User: Which surface of TsaE, the tRNA threonylcarbamoyladenosine biosynthesis protein from a Chlamydiota bacterium, does this 69-residue minibinder cover?

Target: MQLRAKSLEETAELARLIAKKLKTTPCLLLRGGLGAGKTAFSKFIVHHLLGLEPDEVLSPTYSYVHLYQDKIAHFDLYRLTNLDQIEELGLKELLADPFLIKIIEWPDIALSLLPLNRIEITIDTLDSTDRLFLIQEATKASKGCDIDEKN

Starting binder: SNYRFKALLALLELTVYAKDKEEFKKEGEKLVAETEKVLKEKLSKEEFEEIMKEMKEEYEKMKAEVEAQ

Expert: It covers the target's opening strand, M1 to A5, the loop residue K6, and a helix face running from E10 to K21. The binder's first helix lays F5, L8, L9, L12 and V16 along this surface, while E58 and M62 of its third helix reach target M1. All structures here are computed, and every verdict on binding is a prediction from a modeled interface, not a measurement.

User: With the starting binder as the baseline, what does V16→A do?

Expert: The candidate is less likely to bind, by the model. Binder V16 rests against target L17, K20 and K21, whereas alanine reaches only K21. Lysine has a long nonpolar stem, and the smaller side chain probably leaves those stems and the leucine less well covered. Valine stays.

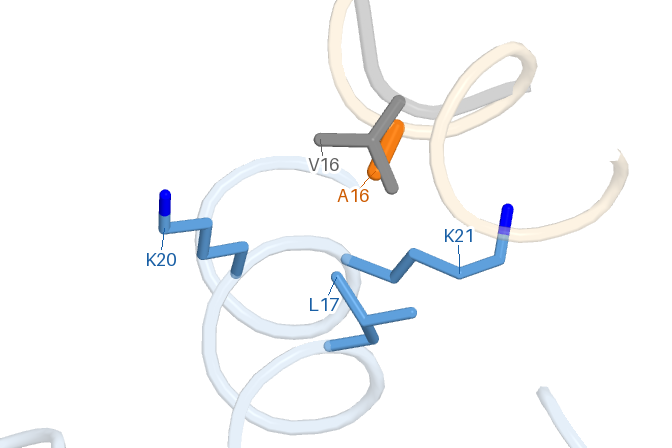
V16→A beside target L17, K20 and K21, with the old side chain gray, the new one orange and target residues blue. Only one of the repeated predictions is pictured each time, with dashes for its possible hydrogen bonds; the discussion ignores those that don't recur across predictions.

User: What about L9→E?

Expert: Binding becomes far less likely in the model, so the mutation is dropped. Binder L9 sits against target L14 and L17, and with glutamate there the binder cannot be placed reliably. Burying a charge between leucines is a plausible cause.

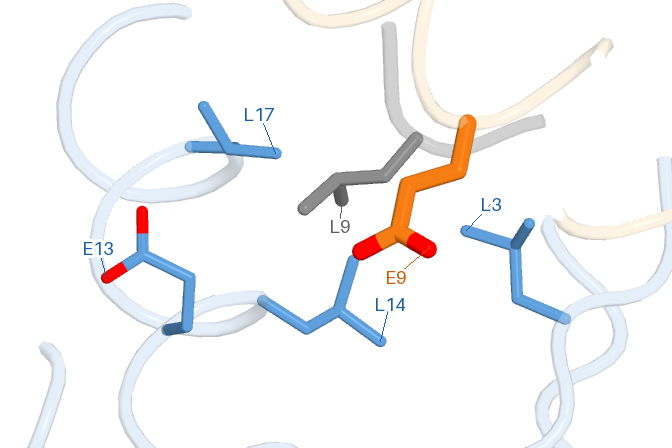
L9→E with target L3, E13, L14 and L17.

User: How does L11→I/Y17→D fare?

Expert: This candidate is predicted to be more likely to bind and becomes the baseline. In the first helix, I11 settles against target M1, which leucine only grazes. Binder D17 gives up the tyrosine's hydrogen bond to target K20, while binder E13 gains a salt bridge to target R16. Closer packing and charge pairing may both help, but neither mutation can be credited alone.

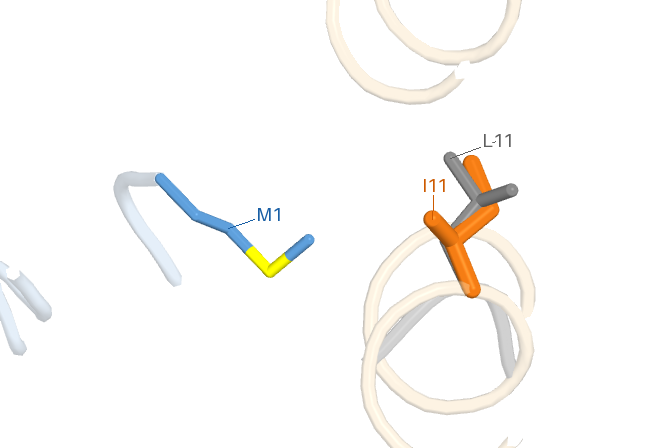
L11→I beside target M1.

User: And I11→K on that baseline?

Expert: The model makes it much less likely to bind. Isoleucine lies against target M1, while the lysine candidate has no dependable bound arrangement. A charged side chain presumably suits the methionine poorly, and I11 is kept.

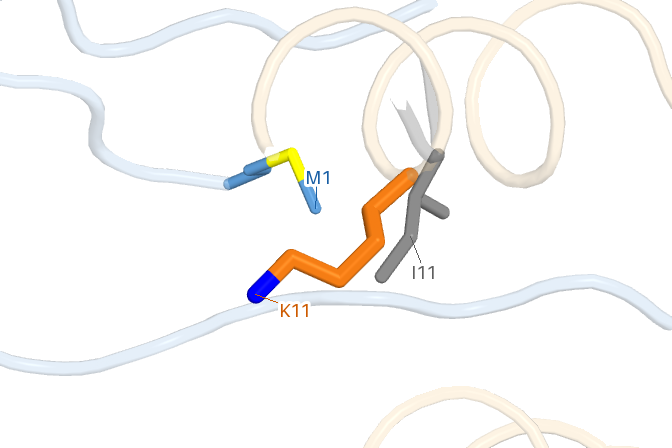
I11→K beside target M1.

User: What happens with R4→I/D17→E?

Expert: The predicted chance of binding is about the same, so the baseline holds. Binder position 4 has no lasting contact either way, and either acid at 17 only brushes target K20. Binder L9 picks up target L3, but binder E13 loses its bridge to target R16 and binder E58 leaves target M1. These shifts may offset one another.

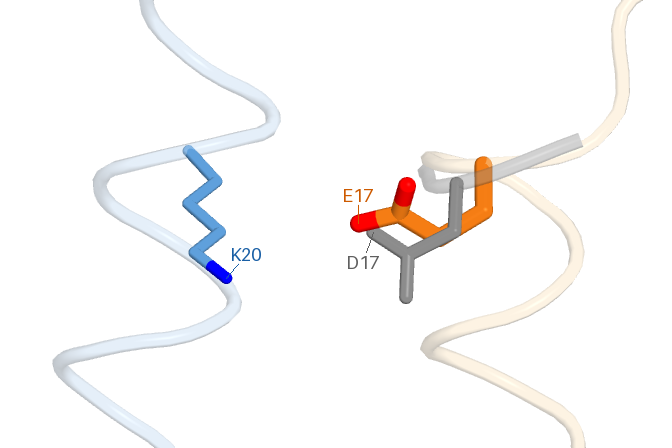
D17→E near target K20.

User: What does E54→W do in the third helix?

Expert: It leaves the binder less likely to bind, by the model, and is discarded. The glutamate skims target Q2, while tryptophan finds no steady partner. Binder E13 and D17 gain salt bridges to target K20, but binder T15 loses its hydrogen bond to target K21 and binder E58 comes off target M1. This mixed exchange does not clearly explain the decline.

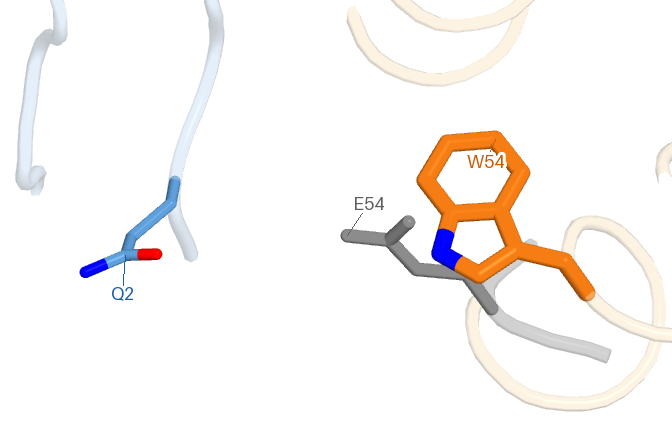
E54→W near target Q2.

User: How about V16→I?

Expert: By the model, this one is more likely to bind, and it is the new baseline. Isoleucine meets target L17, K20 and K21 just as valine does, and its extra carbon may fill that space better, consistent with the decline for alanine. Binder D17 also gains a salt bridge to target K20, although binder T15 loses its hydrogen bond to target K21 and binder M62 leaves target M1.

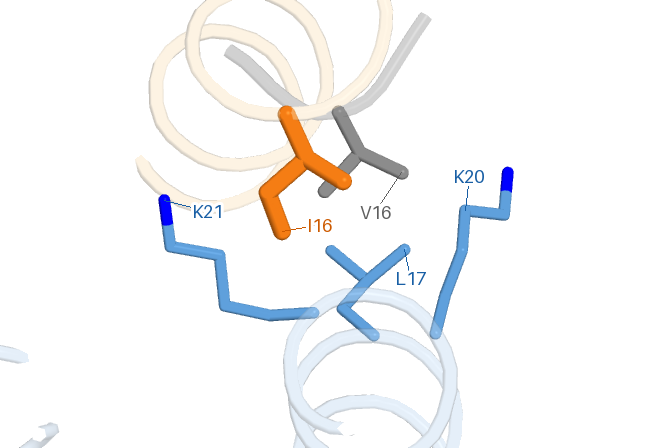
V16→I with target L17, K20 and K21.

User: What comes of F5→Y/L9→V?

Expert: Predicted binding is less likely, so neither is kept. Tyrosine retains the phenylalanine's contacts with target L3, A5 and E10 and adds a hydrogen bond to the E10 backbone. However, valine touches target L3 in place of L14 and L17, and binder L12 also loses target L17. Thinner coverage of the target helix may be responsible, though the mutations' effects cannot be separated.

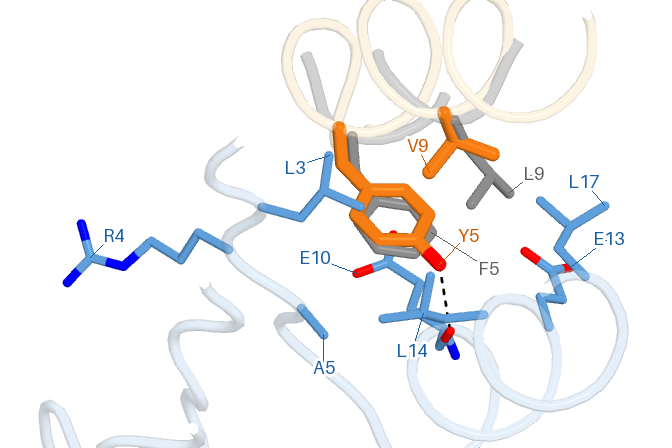
F5→Y/L9→V with target residues including L3, A5, E10, L14 and L17.

User: And E54→V?

Expert: The model finds it about as likely to bind as the baseline, which stays. Neither side chain holds a target contact here, so position 54 appears not to need its charge.

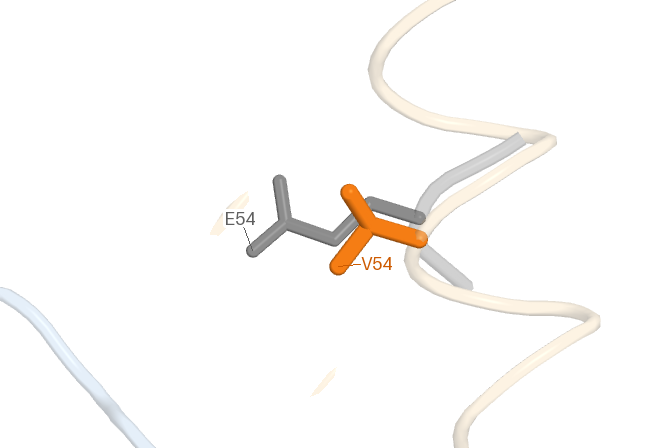
E54→V, with no target residue near enough to draw.

User: What about E67→D?

Expert: The predicted likelihood of binding hardly moves. Near the end of the third helix, neither the longer acid nor the shorter one engages the target. E67 remains.

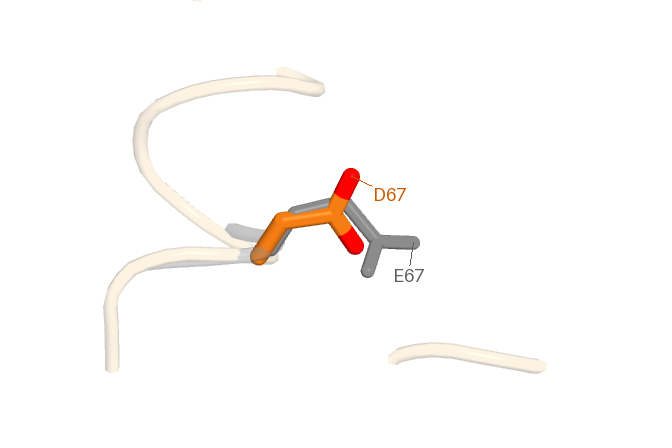
E67→D, with no target residue in drawing range.

User: Does E57→A change anything?

Expert: Binding is about equally likely, by the model. This third-helix glutamate has no regular partner on the target, and neither does alanine, so trimming it seems to cost little. The baseline is unchanged.

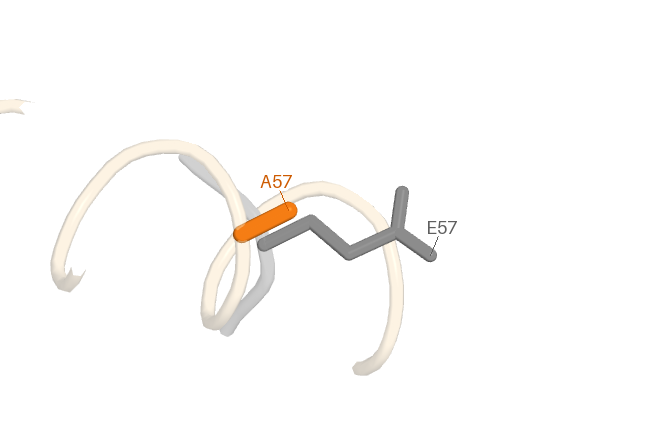
E57→A, with no target residue close enough to show.

User: What is the result of F5→Q?

Expert: The candidate is far less likely to bind in the model, and F5 stays. Its ring spans target L3, A5 and E10, whereas glutamine keeps only E10. Binder N2 also loses its hydrogen bonds to target E10 and the R4 backbone, along with its contact with target K6. The ring probably both covers nonpolar surface and holds the neighboring binder loop in place.

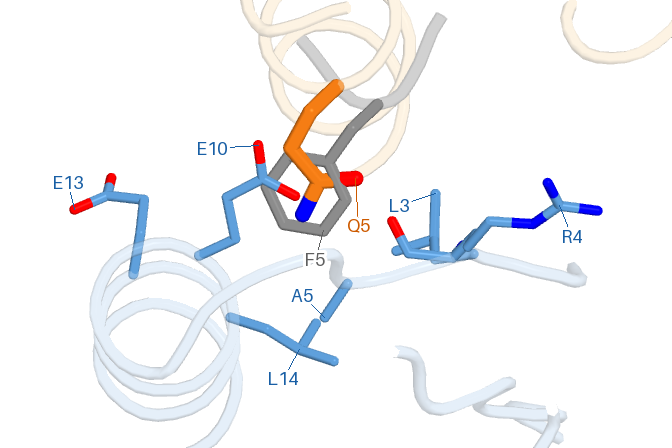
F5→Q with target residues including L3, R4, A5 and E10.

User: How does K25→F do, in the second helix?

Expert: It makes no real difference to the predicted chance of binding and is not adopted. Neither lysine nor phenylalanine makes steady contact, so the new ring apparently has no target surface to cover.

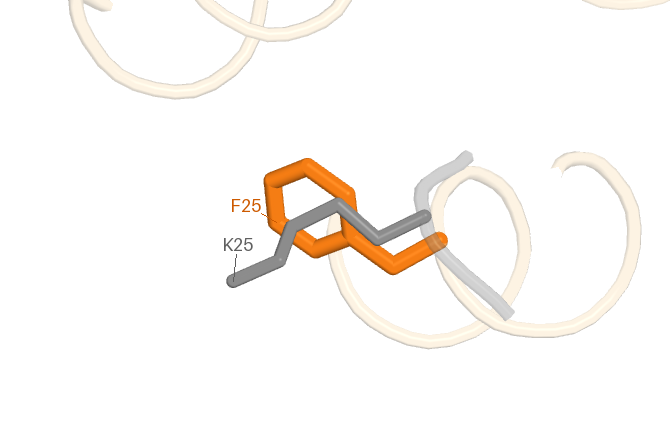
K25→F, with no target residue near enough to appear.

User: And E50→D?

Expert: By the model, it is roughly as likely to bind as before. This third-helix position forms no stable target contact with either acid, and the baseline keeps E50.

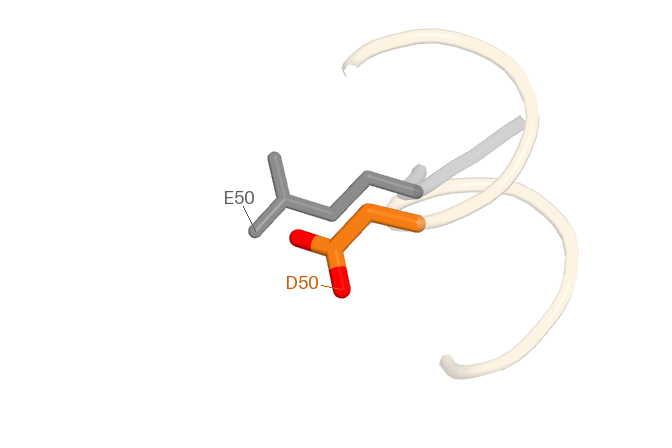
E50→D, with no target residue close enough to draw.

User: What does N2→T/L9→V give?

Expert: A candidate predicted to be far less likely to bind, so both are dropped. Binder N2 hydrogen-bonds to target E10 and the R4 backbone and leans on target K6, while threonine merely grazes E10. Valine touches target L3 and L17 but misses L14, and binder F5 loses target L3. The other candidate with V9 declines less, which hints that N2 matters, but it also carries Y5, so the comparison is imperfect.

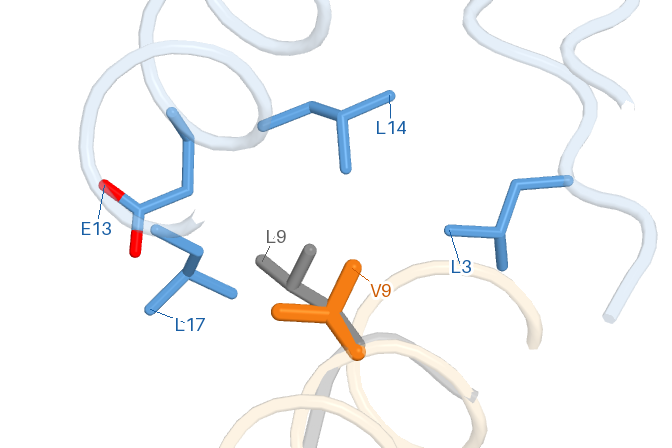
L9→V with target L3, E13, L14 and L17.

User: What about F5→Q/E13→D?

Expert: Binding is much less likely, according to the model, and the baseline stands. There, binder F5 covers target L3, A5 and E10, and binder E13 bridges to target R16 and K20 while lying against target L17. The candidate yields no trustworthy complex to compare. F5→Q is very damaging alone, so the shorter acid's share is unknown.

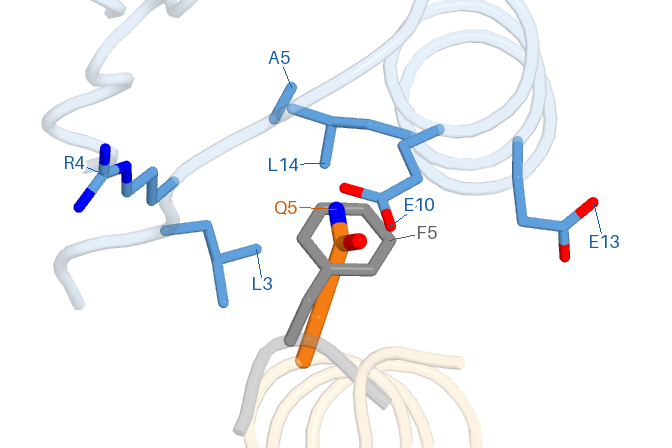
F5→Q from the paired mutation, with target residues including L3, A5 and E10.

User: And E13→L?

Expert: The model rates it far less likely to bind, and it is not kept. No reliable placement emerges for the candidate. Leucine could in principle still touch target L17, but it cannot replace the glutamate's salt bridges to target R16 and K20, which suggests that charge matters here.

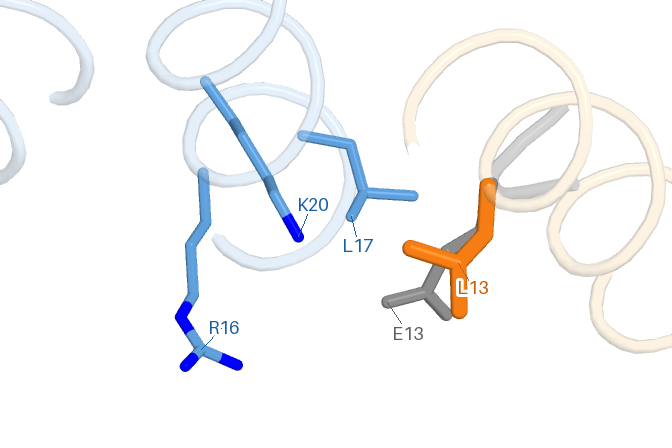
Binder E13→L with target R16, L17 and K20.

User: Which design is best overall?

Expert: The one carrying L11→I/V16→I/Y17→D. Its modeled interface is confident, and it is predicted to be more likely to bind than the starting binder.

Final binder: SNYRFKALLAILELTIDAKDKEEFKKEGEKLVAETEKVLKEKLSKEEFEEIMKEMKEEYEKMKAEVEAQ

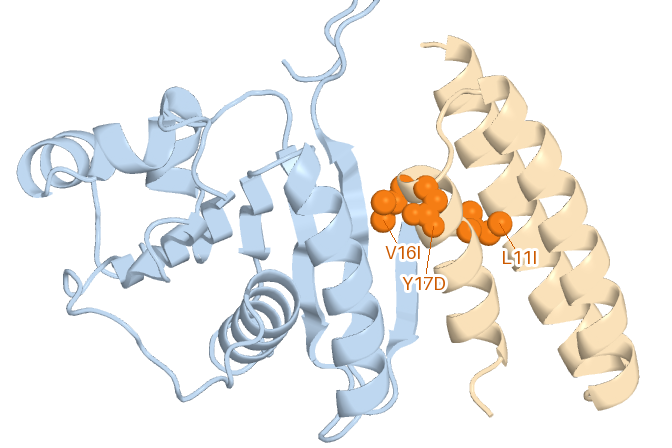
The final complex, with the target pale blue, the binder pale orange and side chains that differ from the start as orange spheres.

User: What does this target want from a binder?

Expert: The predictions favor a first helix with a nonpolar face and polar partners at its edges. On the binder, that means an aromatic ring at 5 over target L3, A5 and E10, leucine at 9 against target L14 and L17, and isoleucine at 11 on target M1. At 16, isoleucine is preferred to valine, and valine to alanine. Binder L8 and L12 complete this face, though neither is varied.

At one edge, binder N2 supplies hydrogen bonds to target E10 and the R4 backbone. At the other, binder E13 pairs with target R16 and K20, joined at K20 by binder D17, whose own contribution is less certain.

The predictions argue against charge at binder positions 9 and 11, glutamine at 5 and leucine at 13, and against the tested pairs that shorten L9. The mutations tried in the second and third helices bring no predicted gain, and tryptophan at 54 is best avoided.